# Fitting a minibinder to a charged helix-turn-helix surface

A surface rich in arginine and lysine poses a chemical problem: a binder must cover its few nonpolar patches without leaving charged groups cut off from water and unpaired. The target here, a DNA-binding helix-turn-helix domain protein from a viral metagenome, presents such a site. All structures and binding outcomes below are computer predictions, not laboratory measurements.

Target sequence: MRTVQNDRKIKLIEKRLKRIEEMIDLLPTVTSFDLKQLELIDKKILNVLHVKGTDGATTTEIADNLGYEDPEGSGRVTVYRRLKRIERVTSRAKGLPFVITESRRWFLNFDDYDFRIKDDVLEKIE

Starting binder, 65 residues: MPPGTPQLFQDMLEAVKESPDQGEEALDLLRIIIRESPGPESRRGAQRALAEGERIFAELEELRQ

The two are predicted to dock like this:
């Protein structure tokens, strides 16, 4: 049972939904933005995590893999800083982060992204 | 201190609020920064962040019990 009032409300809702869809089309894509903002060191960290797969890695293990002289000290801090930056940059504009952490280990976000390596640099496949 | 240090301390304090595991890692890293700090200004900044982080961590642990 639909009245003239209900039909008018439905059409208004449809018009608002269409406007929202048009606004979404104007938003920049997160993936292209994220790739251009990543520095070489960030991509190297992502490659280490890609090799580790679902096992992940501690910040110390990543630092050691990258050849830092002090992977338990300043190298570990440097890696943590980069991981937090990657997390922040790749989650902007409602994107999900490329990296996640649990139990003091860091992982690639394989649940939400496909990743591949090209020329020793990780590329996101979406 | 290298550029981006205030953001690093902010990230660490937020980690303390997220979970015990993330908080423990952030506090460990703050202790490393203090131990290896090259100058008194950076050391004092890290010391202030550690004190605040330890206070927040202890308060949250009390609430979780």
């Amino acid at each position: 049972m639909r009245t003239v009032q209900n039909d008018r409300k439905i059409k208004l809702i449809e018009k608002r939904l269409k406007r929202i869809e048009e606004m979404i089309d104007l938003l920049p894509t997160v993936t292209s933005f994220d790739l251009k903002q990543l520095e070489l060191i960030d991509k190297k960290i992502l490659n280490v995590l890609h090799v580790k797969g679902t096992d992940g890695a501690t910040t110390t293990e990543i630092a050691d893999n990258l050849g830092y002289e002090d992977p338990e000290g300043s190298g570990r801090v440097t890696v943590y800083r980069r991981l937090k930056r990657i997390e922040r940059v790749t989650s902007r504009a409602k994107g999900l982060p490329f990296v996640i952490t649990e139990s003091r280990r860091w992982f690639l976000n394989f649940d939400d992204y496909d990743f591949r390596i090209k020329d020793d640099v990780l590329e996101k496949i979406e | 201190m290298p550029p981006g240090t205030p953001q690093l301390f902010q990230d660490m304090l937020e980690a303390v609020k997220e979970s015990p595991d993330q908080g423990e890692e952030a506090l460990d890293l703050l202790r490393i920064i203090i131990r290896e700090s090259p100058g008194p200004e950076s050391r004092r900044g890290a010391q202030r962040a550690l004190a605040e982080g330890e206070r927040i961590f202890a308060e949250l642990e009390e609430l979780r019990q």

The binder's Leu8, Met12, Leu29, Ile32 and Ile33 gather around target Val77 and Tyr80. On the flanks, binder Asp11 and Asp28 form salt bridges with target Arg88 and Arg104, respectively. Each design makes swaps in the incumbent, the best binder so far, and is compared with it.

## Q22L, E25R and E36R

The modelled interface deteriorates sharply with Q22L, E25R and E36R. In the incumbent, Gln22 rests against target Thr101, Glu25 hydrogen-bonds to target Thr59, and Glu36 to the backbone of target Ser74. The variant has no reliable placement, but turning two acids into arginines plausibly creates repulsion from this basic site.

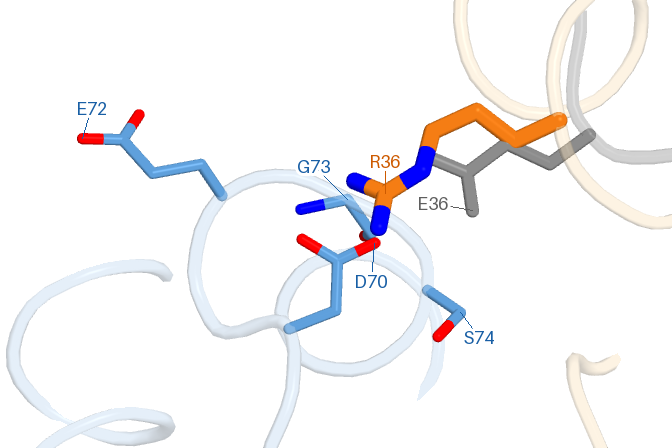
E36R overlaid on the incumbent's pose near target Asp70 and Ser74, with the old side chain gray, the new one orange and target residues blue. In every panel, a dashed line is a polar contact in that particular model; only those that persist from model to model count as bonds in the text.

## L8F and E24K

Together, L8F and E24K are expected to hurt badly. Binder Leu8 lies against target Tyr80 and Arg81, while binder Glu24 grazes target Arg104. The ring may fit poorly or the lysine may repel the arginine; the new contacts are too uncertain to say.

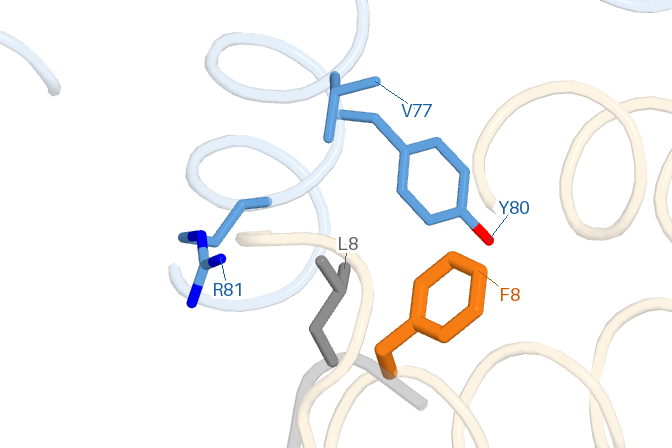
L8F superimposed on the incumbent's pose beside target Val77, Tyr80 and Arg81.

## A15I, E25V and I33W

A much poorer modelled interface follows A15I, E25V and I33W. Binder Ala15 originally skims target Tyr80, and binder Ile33 meets target Val77, so larger residues could crowd the central patch. Valine also cannot make the side-chain hydrogen bond of binder Glu25.

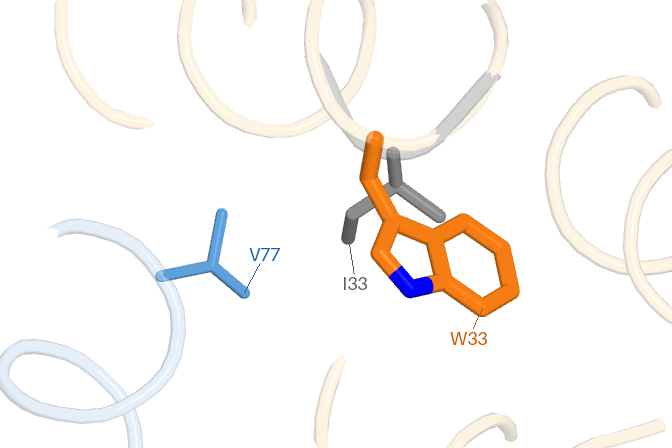
I33W laid onto the incumbent's pose at target Val77.

## P3E and E24W

With P3E and E24W, the modelled interface deteriorates greatly. Binder Pro3 and Glu24 only brush target Arg81 and Arg104, respectively, and the variant finds no dependable pose. Such light contacts do not explain the loss.

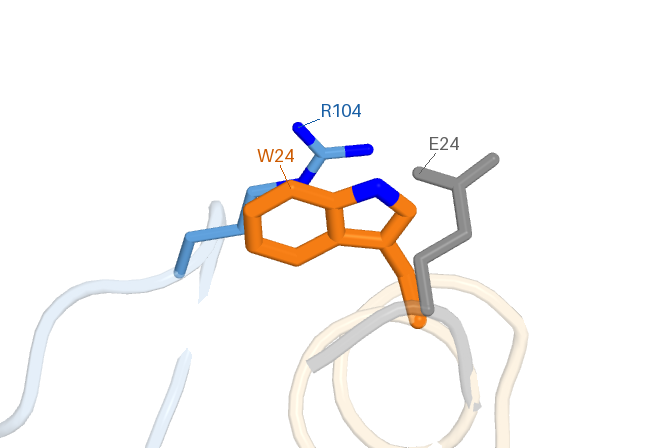
E24W shown with target Arg104.

## D11Y and D28E

The pair D11Y and D28E is expected to hurt severely. Both binder aspartates hold salt bridges. Tyrosine removes the charge facing target Arg88, while glutamate keeps the charge facing target Arg104 but adds a methylene that may misplace it. The starting binder remains the incumbent.

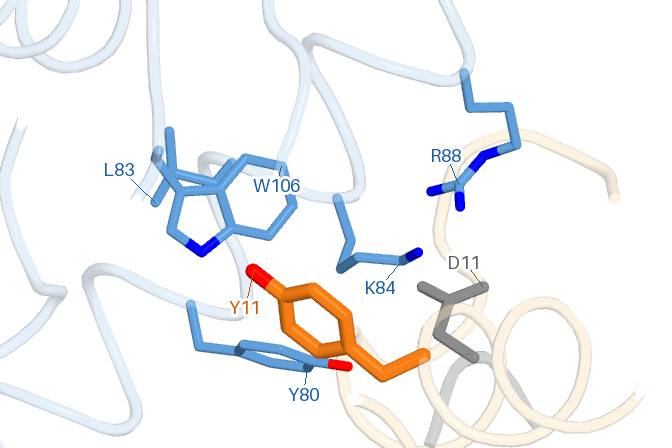
D11Y overlaid on the incumbent's pose among target Tyr80, Lys84 and Arg88.

## G4V, L29I and E36Q

The modelled interface improves with G4V, L29I and E36Q, and all three are carried forward. Binder Glu36 sits close to the like-charged target Asp70. Glutamine replaces that pairing with a hydrogen bond and keeps the bond to the backbone of target Ser74.

Binder Ile29 covers target Arg76, Val77 and Tyr80 just as leucine does, and position 4 makes no lasting contact before or after. Elsewhere, binder Met1 settles against target Ser74 and Val77, and binder Glu25 shifts its hydrogen bond from target Thr59 to Trp106. Relief of repulsion is a plausible cause of the gain, although no swap is tested alone.

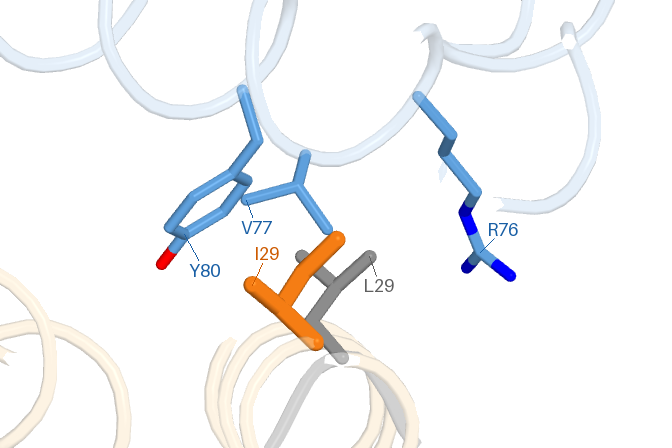
L29I against target Arg76, Val77 and Tyr80.

## D11Y, D28S and I32S

Combining D11Y, D28S and I32S makes the modelled interface far worse. The swaps remove the acids paired with target Arg88 and Arg104, along with the nonpolar bulk covering target Gly73 and Val77. Any of these losses could explain why no clear binding mode emerges.

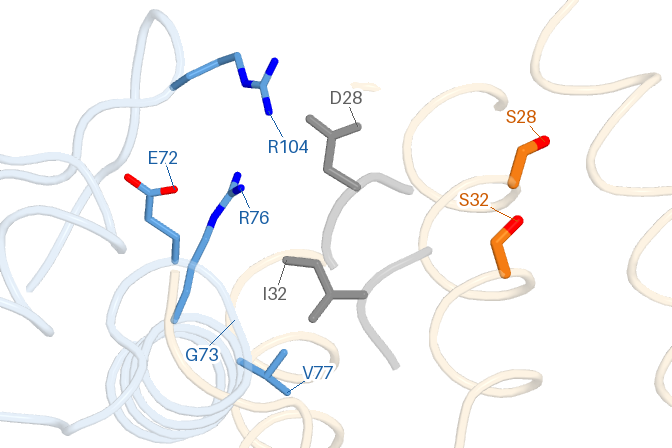
I32S and D28S placed on the incumbent's pose with target Gly73, Val77 and Arg104.

## D21F and E25L

D21F with E25L is expected to hurt a great deal. In the incumbent, Asp21 touches target Ser103, and Glu25 lies along target Tyr80 while hydrogen-bonding to target Trp106. Leucine cannot supply that bond, and phenylalanine may suit the polar loop poorly.

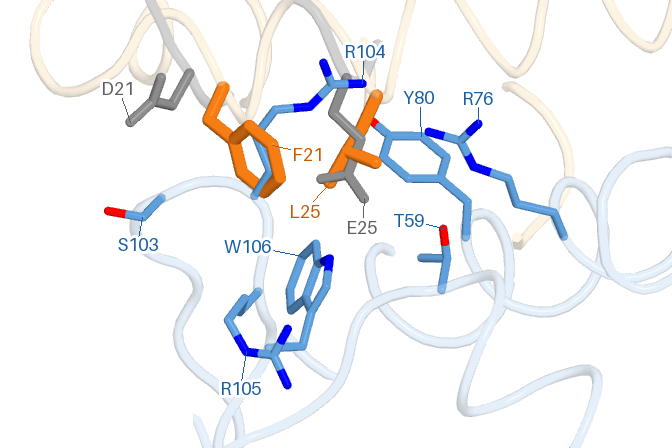
E25L and D21F overlaid on the incumbent's pose near target Tyr80, Ser103 and Trp106.

## D21Q and E25V

Under D21Q and E25V, the modelled interface deteriorates steeply. Binder position 21 stays polar this time, but position 25 again loses the group that bonds to target Trp106. That shared loss suggests the glutamate matters, though both designs also give up the charge of binder Asp21.

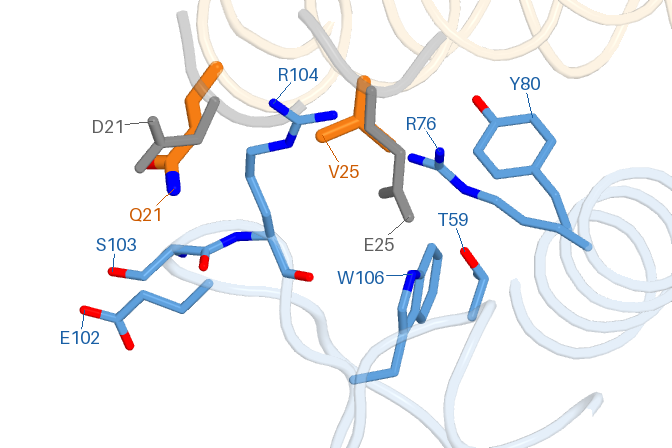
E25V and D21Q superimposed on the incumbent's pose by target Tyr80, Ser103 and Trp106.

## D11Y, D21H and A26L

A large drop in predicted binding accompanies D11Y, D21H and A26L. The binder forfeits its bridge to target Arg88 and its acid beside target Ser103. Binder Ala26 only just reaches target Tyr80, but a light contact need not mean there is room for leucine. Without a trustworthy pose, crowding remains a conjecture.

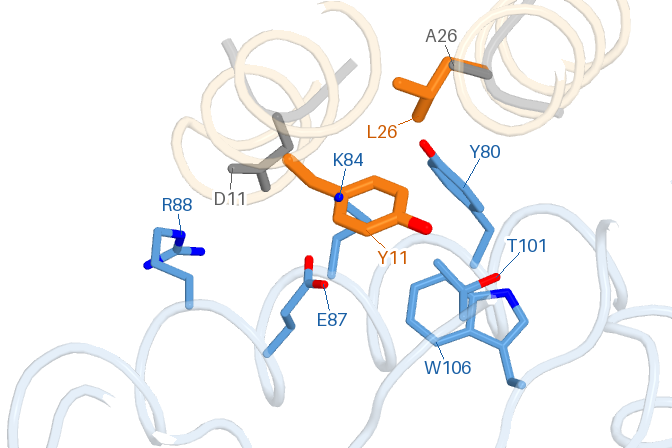
D11Y and A26L laid onto the incumbent's pose with target Tyr80, Lys84 and Arg88.

## A15F, I32W and Q36R

The swaps A15F, I32W and Q36R are expected to hurt heavily. Binder Ala15 skims target Tyr80 and Lys84, and binder Ile32 covers target Gly73 and Val77, so large rings could wedge the proteins apart. Arginine at binder position 36 might in principle pair with target Asp70, but no credible complex supports this.

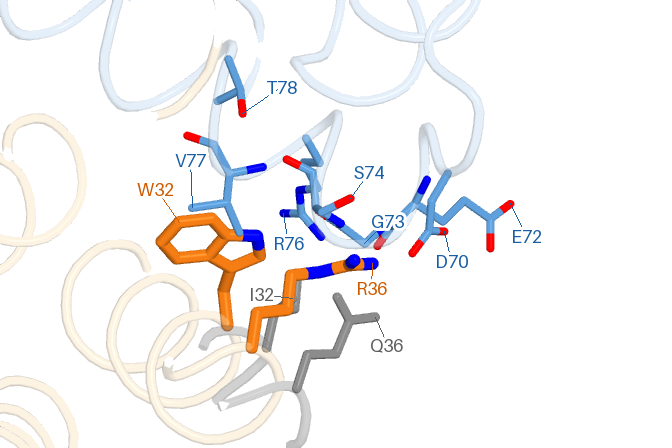
I32W and Q36R overlaid on the incumbent's pose around target Asp70, Gly73 and Val77.

## Q7R, A15G and Q36E

After Q7R, A15G and Q36E, the modelled interface deteriorates drastically. Binder Gln7 leans on target Arg88, and binder Gln36 bonds to target Asp70, so both replacements would bring like charges together. Glycine may also loosen the binder's first helix.

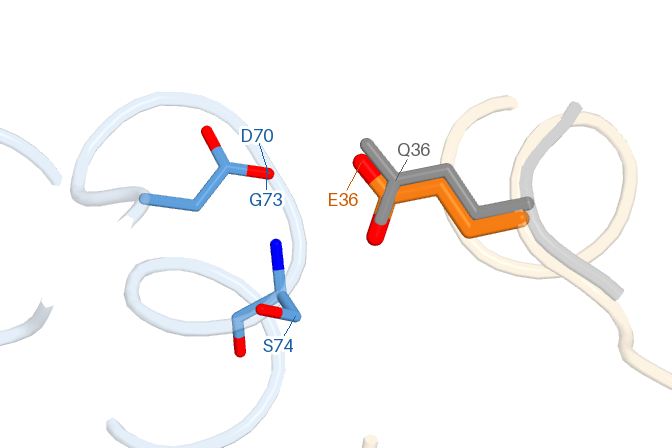
Q36E placed on the incumbent's pose beside target Asp70, Gly73 and Ser74.

## L8D and Q36S

Together, L8D and Q36S are expected to help, and this design becomes the incumbent. Binder Asp8 gives up leucine's contact with target Tyr80, but stays against target Arg81 and forms a salt bridge with it. The backbone of binder Pro2 gains a hydrogen bond to the same arginine.

Binder Ser36 loses glutamine's hydrogen bonds and has no persistent partner. The new bonds to target Arg81 probably outweigh that loss, although the two swaps cannot be credited separately.

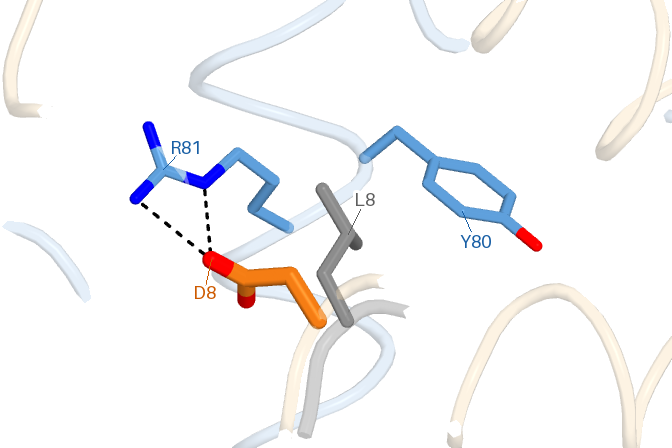
L8D beside target Tyr80 and Arg81.

## D8Q and I32T

The modelled interface deteriorates sharply with D8Q and I32T. Neutral glutamine cannot keep the salt bridge to target Arg81. Threonine retains isoleucine's branching but offers less nonpolar surface to target Gly73, Arg76 and Val77. Either change could be responsible.

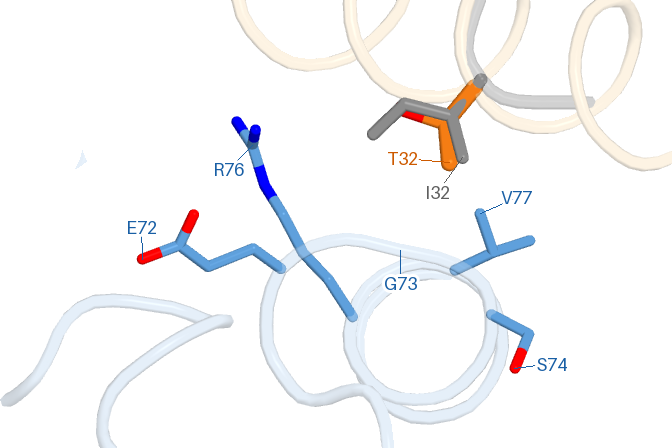
I32T superimposed on the incumbent's pose near target Gly73, Arg76 and Val77.

## D11N and I33V

Pairing D11N with I33V is expected to hurt greatly. Asparagine resembles aspartate in shape but lacks the charge for target Arg88, and valine shortens the side chain that reaches target Val77. That such conservative swaps leave the pose unresolved suggests a strict requirement at one or both positions.

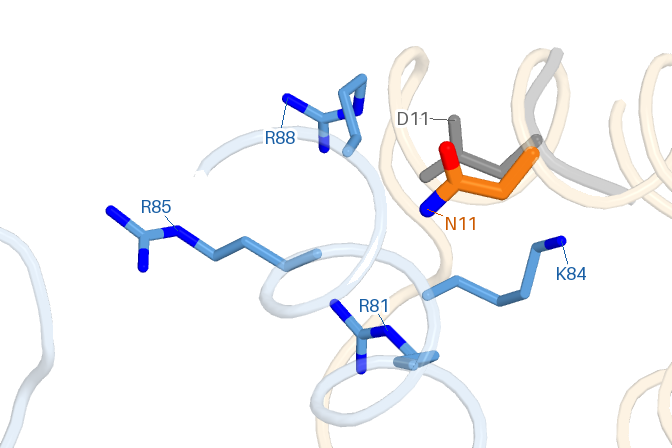
D11N overlaid on the incumbent's pose among target Arg81, Lys84, Arg85 and Arg88.

## P2W, E25Y and R35H

P2W, E25Y and R35H leave the modelled interface far poorer, so the incumbent stands. Binder Pro2 bonds to target Arg81 through its backbone, whose shape may depend on proline's rigidity. Tyrosine removes the carboxylate facing target Trp106 and could crowd target Tyr80. Binder Arg35 has no regular target contact to lose.

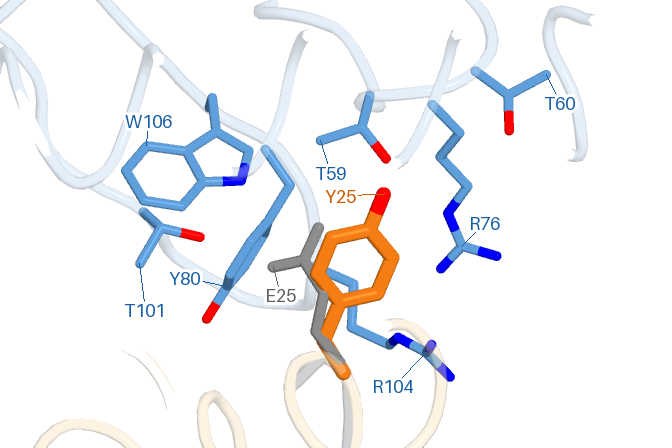
E25Y laid onto the incumbent's pose with target Thr59, Tyr80 and Trp106.

## G4V, L8D, L29I and E36S together

The best design overall differs from the start by G4V, L8D, L29I and E36S. Its interface is confidently predicted and ranks far above the starting one.

Final sequence: MPPVTPQDFQDMLEAVKESPDQGEEALDILRIIIRSSPGPESRRGAQRALAEGERIFAELEELRQ

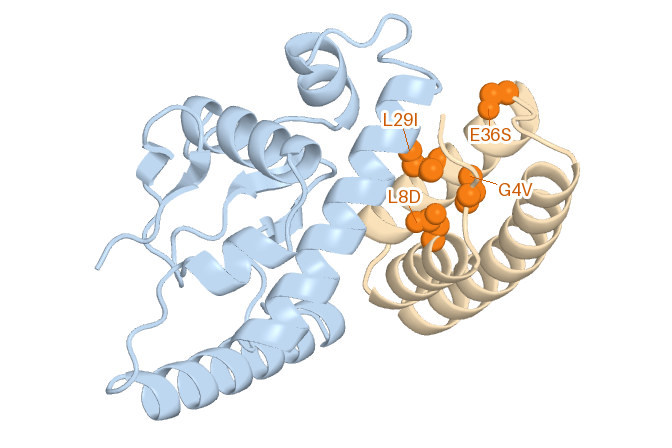
The whole final complex, with the target pale blue, the binder pale orange and side chains that differ from the start as orange spheres.

## What this target wants

The predictions favor a compact nonpolar center bordered by acids. Binder Met12, Ile29, Ile32 and Ile33 cover the patch around target Val77 and Tyr80. Binder Asp8, Asp11 and Asp28 pair with target Arg81, Arg88 and Arg104, respectively, while binder Glu25 accepts a hydrogen bond from target Trp106. The backbone of binder Pro2 and Pro3 also holds target Arg81.

The preference for acids is local: near target Asp70, both improved designs carry a neutral polar residue at binder position 36.

The predictions disfavor designs that remove the paired acids, add positive charge, shrink the central isoleucines or introduce bulky aromatics at the interface. Because every design combines swaps, these preferences are inferred from the pattern of outcomes rather than established position by position.